# Shaping a minibinder for Csac_2148

How can one small protein satisfy greasy side chains, charged groups and exposed backbone at once? This site on the UPF0102 protein Csac_2148 from Caldicellulosiruptor saccharolyticus presents all three, and any polar group buried there needs a partner to replace water. All structures and outcomes here are computed predictions, not assay results.

Target sequence: MNKRELGNSGEEKAVEFLKKMGYEILHRNFRCKLGEVDIIAKEGNTIVFVEVKTRRSLKFGYPSEAITMTKQRHLKRVAEYFVQRQKAKNCMYRFDVVEVYMNVKNEVLDINLIKNAF

Starting 94-residue binder: MKEELEKALERYERVEKKLLSAYHNFIKLANVVTEDYGFPAQDLFNPKALKELVKIYPNEDFYYLLRAMKKFISKLKLSQKAERRYERVKEKAA

Structure prediction before any mutation:
Amino acid sequence: MNKRELGNSGEEKAVEFLKKMGYEILHRNFRCKLGEVDIIAKEGNTIVFVEVKTRRSLKFGYPSEAITMTKQRHLKRVAEYFVQRQKAKNCMYRFDVVEVYMNVKNEVLDINLIKNAF
Amino acid sequence: MKEELEKALERYERVEKKLLSAYHNFIKLANVVTEDYGFPAQDLFNPKALKELVKIYPNEDFYYLLRAMKKFISKLKLSQKAERRYERVKEKAA
């Protein structure tokens, strides 16, 4: 499984996981002129922008997989753009990270949800 | 030897499973702290910063979070050692 296929598989697992956790999935692979977001979801009255990280190992360290400050700024701009276009004004929002860990056989070992990541 | 390689892989896989469990527990506790105290999770993943937070907030939530961080780091070191052993055995079997 190549890198692109691994990421797509991880995203599918993240969607399934988020649904089980009570999240409502609004968009996948959302794109606008300001950037892109892997998943846009809703938990209660909060819009949640989710970044999915698919990994095979913790070898290179957490939080070495942290979202860069540049990516954080892009995600925040996309979030403001998206929220301004919602019918319900003044929506609360946050940023979550889903980490999907796979072994060398591409079997899912664990999925972690990091709420309010940044 | 094939048997040696299988044993080394099994040990590495067992240690890796324990590492992931320790990490999962740390994340679970980190999520409680971010929700209850308003810290972004990324601020909790630095052991030095977390030790300072325990001094400021001397309560169970921060104490258990620090304990979970230390356990995670300990398991990470064991996993790295098991991986190196597996790679050595694998190289000899090649």

Replacements are always in the binder, and each variant is compared with the parent sequence, the best design so far.

## 1. Leu20Val and Phe39Trp

Leu20, in helix 1, rests against target Leu58, Tyr101 and Leu109, while loop residue Phe39 grazes target Asn116. How do Leu20Val and Phe39Trp affect binding?

Predicted binding strength decreases. Val20 meets only target Asp110, and Trp39 still just brushes Asn116. Valine is probably too short for the hydrophobic patch.

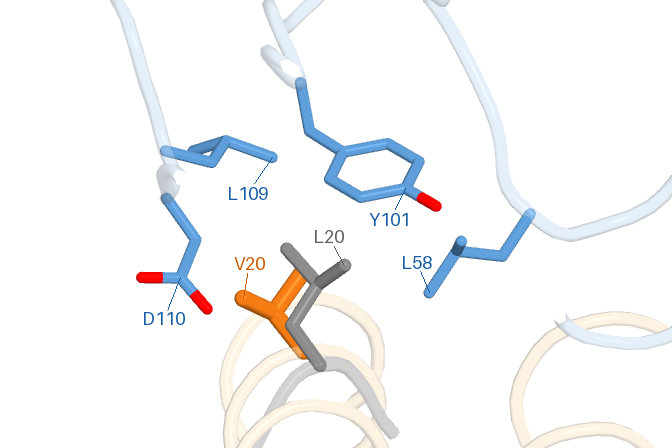
Leu20Val, with the old side chain gray, the new one orange, and target Leu58, Tyr101, Leu109 and Asp110 blue. Throughout, dashed lines are the polar contacts of just the one model drawn; a bond that most other predictions lack is treated as absent in the text.

## 2. Ala41Tyr and Gln42Leu

In helix 2, Ala41 and Gln42 form backbone hydrogen bonds with target Asn116 and Ala117, respectively. Gln42 also bonds to target Gln72 and touches Phe118. How does Ala41Tyr with Gln42Leu compare?

It falls far short in predicted affinity, with no reliable binding arrangement. Tyrosine may crowd the paired backbones, and leucine's side chain cannot hydrogen-bond.

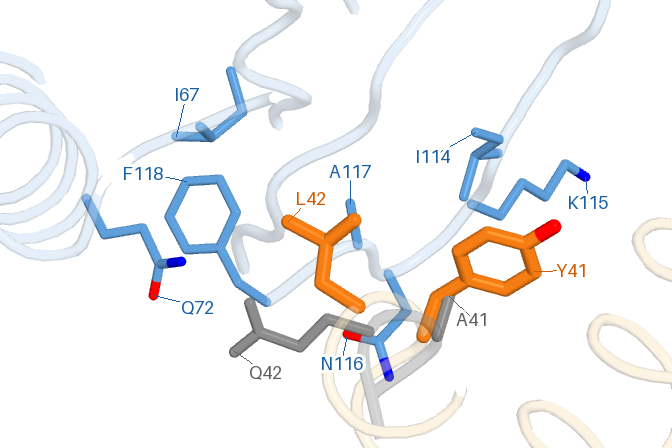
Ala41Tyr and Gln42Leu beside target Gln72, Asn116, Ala117 and Phe118.

## 3. Tyr23Asp and Ile27Leu

In helix 1, Tyr23 hydrogen-bonds to target Glu99 and contacts Leu58, Tyr101 and Asn112; Ile27 touches target Asn112 and Ile114. Do Tyr23Asp and Ile27Leu make the binder less sticky?

Yes, far less in the prediction, which cannot place it confidently. Aspartate probably repels target Glu99, though leucine may contribute.

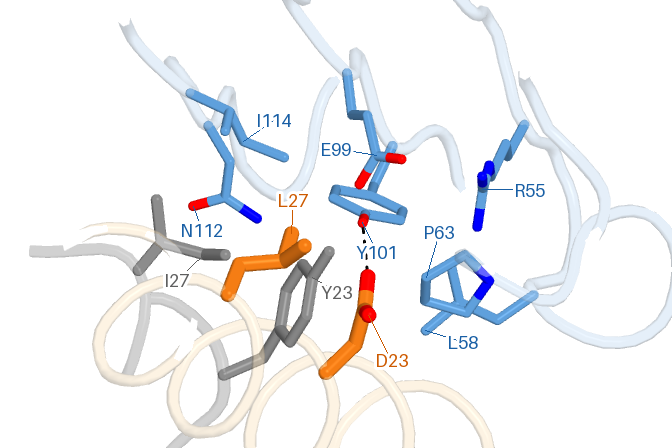
Tyr23Asp and Ile27Leu near target Glu99, Asn112 and Ile114.

## 4. Leu20Phe and Gln42Arg

What do Leu20Phe and Gln42Arg do, where the old residues touch the target's Tyr101 patch and Phe118, respectively?

Computed binding weakens. Phe20 keeps the patch, but neighboring binder residues lose contacts, perhaps through crowding. Arg42 retains its hydrogen bonds but leaves target Phe118.

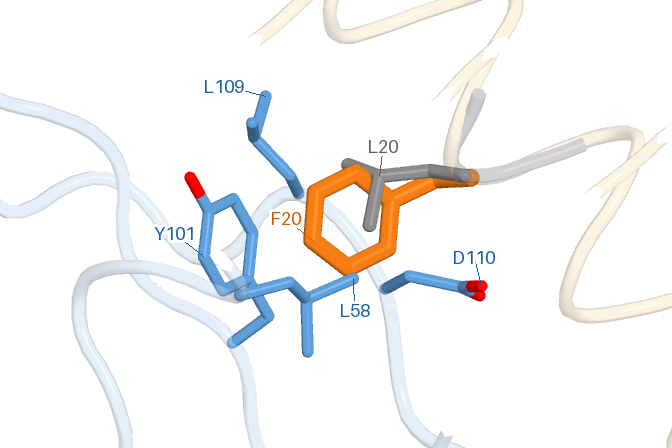
Leu20Phe among target Leu58, Tyr101, Leu109 and Asp110.

## 5. Ile27Val and Ser79Phe

Ile27 lies against target Asn112 and Ile114, while Ser79, in helix 4, has no steady partner. How does Ile27Val with Ser79Phe compare?

It outperforms the parent sequence in predicted affinity, and both replacements carry forward. Val27 keeps both contacts, Phe79 grazes target Tyr101, and binder Glu16 gains a hydrogen bond to that tyrosine. A subtly better fit may outweigh a lost salt bridge to target Lys59.

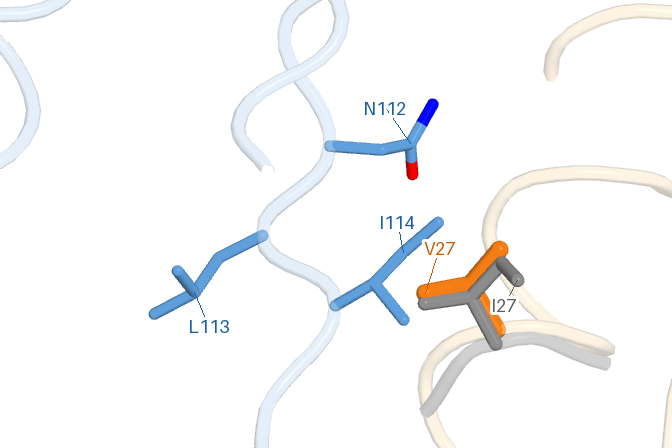
Ile27Val beside target Asn112, Leu113 and Ile114.

## 6. Gln42Pro and Phe45Met

Gln42 bonds to target Gln72 and Ala117, and Phe45, in helix 2, touches target Ile114. Do Gln42Pro and Phe45Met reduce stickiness?

Yes, predicted stickiness drops sharply. Met45 still reaches Ile114, but Pro42 loses both hydrogen bonds. Proline's lack of a backbone NH is a likely cause.

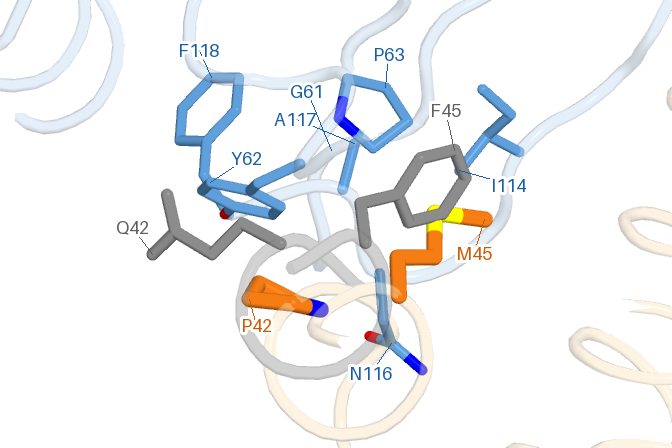
Gln42Pro and Phe45Met near target Pro63, Ile114 and Ala117.

## 7. Leu20Glu and Tyr23Gln

Leu20 contacts target Tyr101 and Leu109, and Tyr23 bonds to target Glu99. What is the impact of Leu20Glu and Tyr23Gln?

Modelled binding strength falls greatly, leaving no dependable placement. Burying a charge while removing an aromatic ring probably undermines the hydrophobic contact.

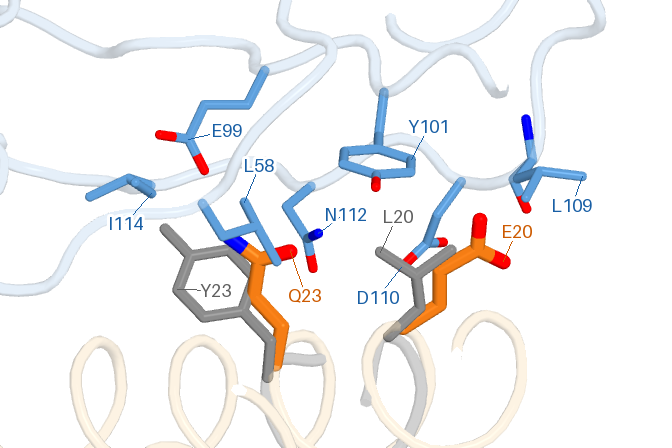
Leu20Glu and Tyr23Gln, laid onto the earlier design's pose, near target Glu99, Tyr101 and Leu109.

## 8. Glu13Tyr and Glu35Tyr

In helix 1, Glu13 forms a salt bridge with target Lys105, while Glu35 lacks a steady contact. How does Glu13Tyr with Glu35Tyr fare?

Its predicted affinity falls short. Tyr13 only skims Lys105 and Tyr35 finds no partner, so the lost charge pair seems uncompensated.

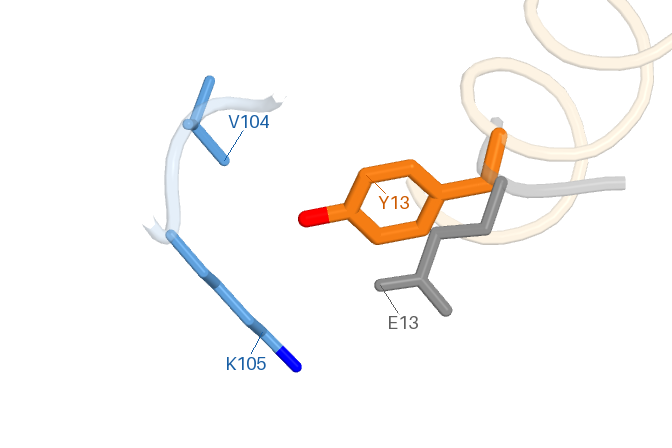
Glu13Tyr beside target Val104 and Lys105.

## 9. Tyr12Trp and Asn31Leu

Along helix 1, Tyr12 touches target Val104, and Asn31 hydrogen-bonds to the target backbone at Leu113 and Lys115. Do Tyr12Trp and Asn31Leu loosen the grip?

Yes, the predicted grip is far weaker, with no trustworthy arrangement. Leucine cannot reproduce those bonds, a plausible cause, though tryptophan's bulk could matter too.

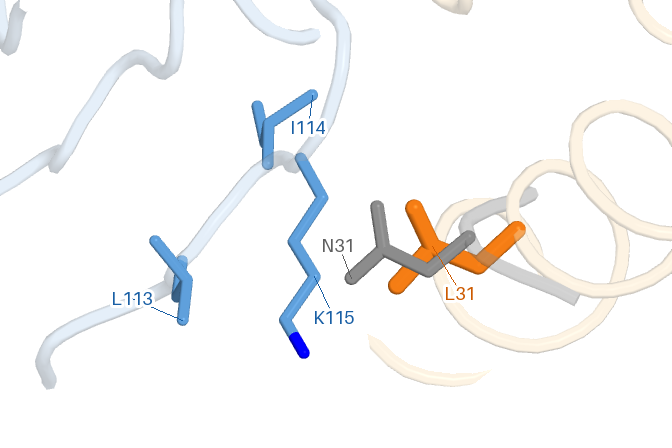
Asn31Leu beside target Leu113, Ile114 and Lys115.

## 10. Tyr23Arg and Gln42Lys

Tyr23 and Gln42 hydrogen-bond to target Glu99 and Gln72, respectively. How do Tyr23Arg and Gln42Lys change binding?

Predicted strength decreases greatly. Arg23 gains a salt bridge to Glu99 and a bond to target Gly61's backbone, but Lys42 loses the Gln72 bond, which may cost more.

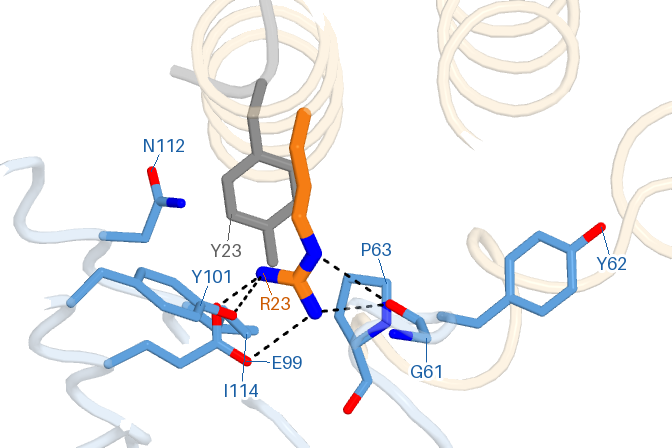
Tyr23Arg near target Gly61, Pro63 and Glu99.

## 11. Leu19Ala and Tyr23Arg

Leu19, in helix 1, and Tyr23 both lean on target Leu58. How does Leu19Ala with Tyr23Arg compare?

It surpasses the parent sequence in computed affinity, and both replacements stay. Ala19 scarcely reaches Leu58, while Arg23 pairs with target Glu99 and hydrogen-bonds to Gly61 and Tyr101. The contrast with variant 10 suggests that Lys42 is harmful there, although Ala19 may also help arginine settle.

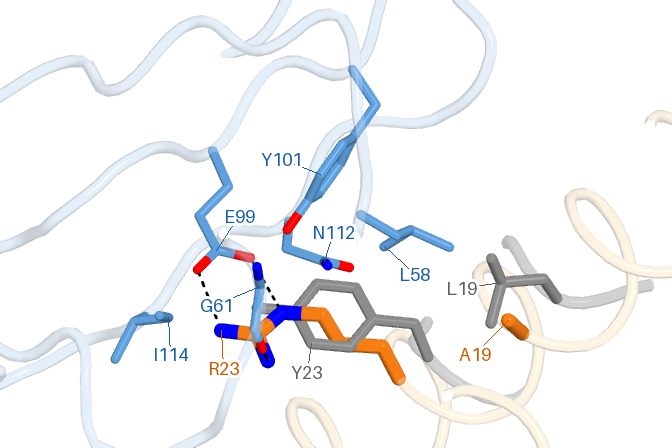
Leu19Ala and Tyr23Arg near target Leu58, Gly61, Glu99 and Tyr101.

## 12. Gln42Lys and Phe79Asn

Gln42 bonds to target Gln72, and Phe79 now rests on target Leu58. Is the binder less sticky with Gln42Lys and Phe79Asn?

Yes, it is predicted to be. Lys42 touches Gln72 without hydrogen-bonding, and Asn79 hardly meets Leu58. Either loss could be responsible.

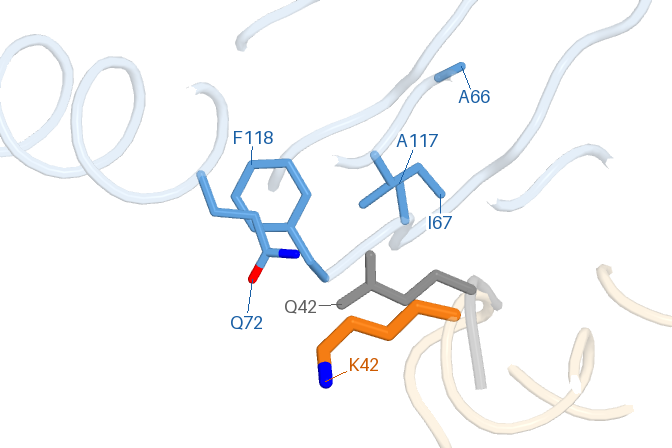
Gln42Lys among target Ile67, Gln72, Ala117 and Phe118.

## 13. His24Ile and Ala41Leu

His24, in helix 1, hydrogen-bonds to target Asp110 and Asn112; Ala41 pairs with target Asn116's backbone. What follows from His24Ile and Ala41Leu?

Expected binding strength drops steeply, and the binder's position becomes uncertain. Isoleucine cannot satisfy those polar partners, and leucine may be too bulky, as suspected for Tyr41.

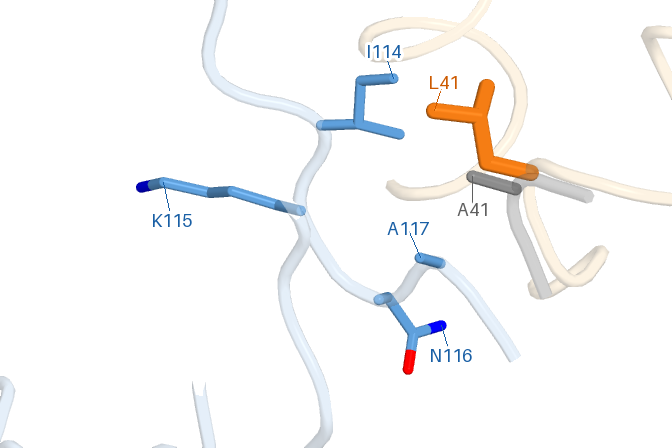
Ala41Leu beside target Lys115, Asn116 and Ala117.

## 14. Asn31Tyr and Gln42Ser

Asn31 bonds to the target backbone, and Gln42 reaches target Ala66, Gln72 and Phe118. How does Asn31Tyr with Gln42Ser measure up?

It trails far behind in predicted affinity. Tyr31 touches target Lys115 but loses both hydrogen bonds, and Ser42 holds only target Ala117. Both losses probably count.

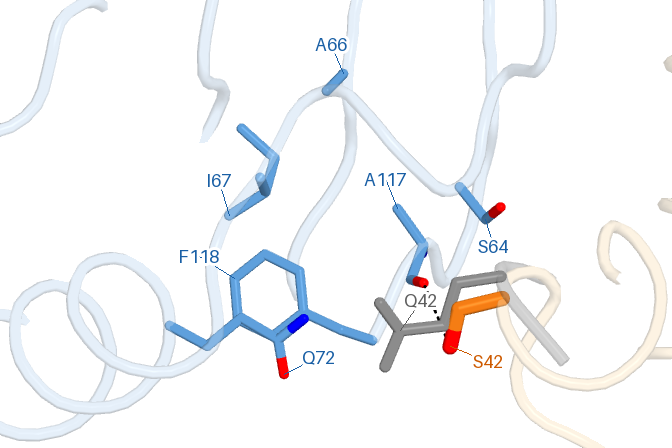
Gln42Ser near target Ala66, Gln72, Ala117 and Phe118.

## 15. Arg23Tyr and His24Arg

Arg23 pairs with target Glu99, and His24 bonds to target Asp110 and Asn112. Do Arg23Tyr and His24Arg lessen stickiness?

No, predicted stickiness is about equal, and the parent sequence stays. The binder shifts, with Tyr23 bonding to target Arg55 and Glu99 and Arg24 forming a salt bridge with Asp110. One charge pair may substitute for another.

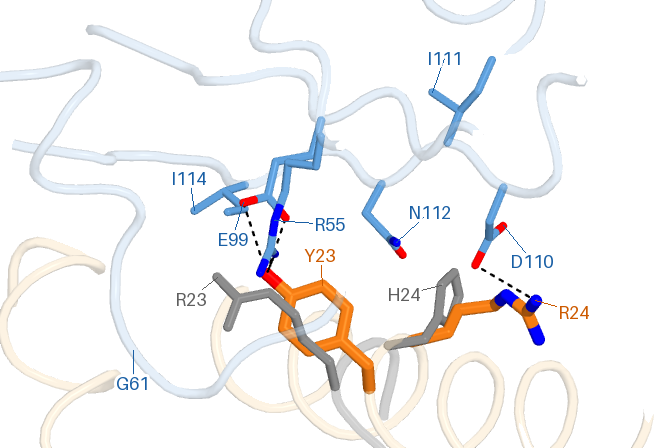
Arg23Tyr and His24Arg near target Arg55, Glu99 and Asp110.

## 16. His24Lys and Pro40Tyr

His24 bonds to target Asp110 and Asn112, while loop residue Pro40 touches target Phe118. What effect do His24Lys and Pro40Tyr have?

Predicted binding strength increases, and both are kept. Lys24 forms a salt bridge with Asp110 and hydrogen-bonds to Asn112 and target Ile111's backbone. Tyr40 covers target Asn116 as well as Phe118. Charge pairing and broader contact may both help.

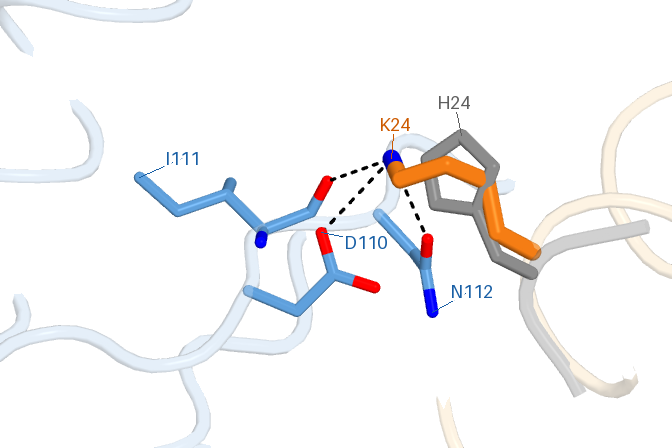
His24Lys beside target Asp110, Ile111 and Asn112.

## What does this target want from a binder?

Variant 16 is the best overall and is predicted to bind far better than the start. It carries Leu19Ala, Tyr23Arg, His24Lys, Ile27Val, Pro40Tyr and Ser79Phe.

Final sequence: MKEELEKALERYERVEKKALSARKNFVKLANVVTEDYGFYAQDLFNPKALKELVKIYPNEDFYYLLRAMKKFISKLKLFQKAERRYERVKEKAA

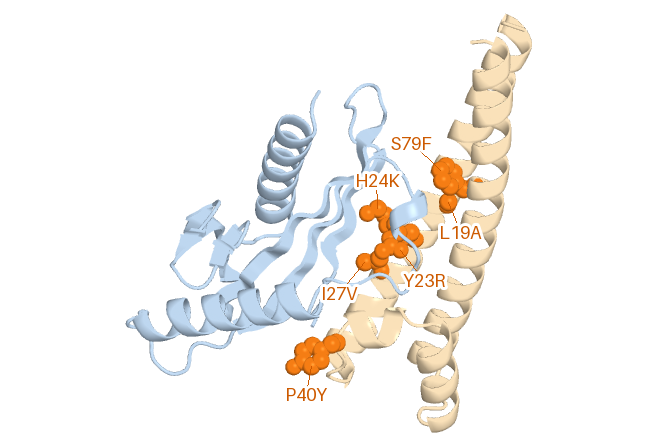
The final complex, with the target pale blue, the binder pale orange, and side chains that differ from the start as orange spheres.

Because the replacements come in pairs, preferences at single positions remain inferences. Along binder helix 1, the predictions favor leucine at 20 on the hydrophobic patch, arginine at 23 and lysine at 24 facing target Glu99 and Asp110, compact valine at 27, and asparagine at 31 to bond with the target backbone. Further along, they favor tyrosine at 40, small alanine at 41, and glutamine at 42, which both bonds to target Gln72 and touches Phe118. Binder Phe45, Phe72, Ile73, Leu76 and Phe79 supply hydrophobic cover around target Leu58, Tyr62 and Pro63.

The predictions discourage acidic residues at binder positions 20 and 23, bulk at 41, and hydrophobic residues at 13, 24 or 31. Every variant that replaces Leu20 or Gln42 is predicted to bind more weakly.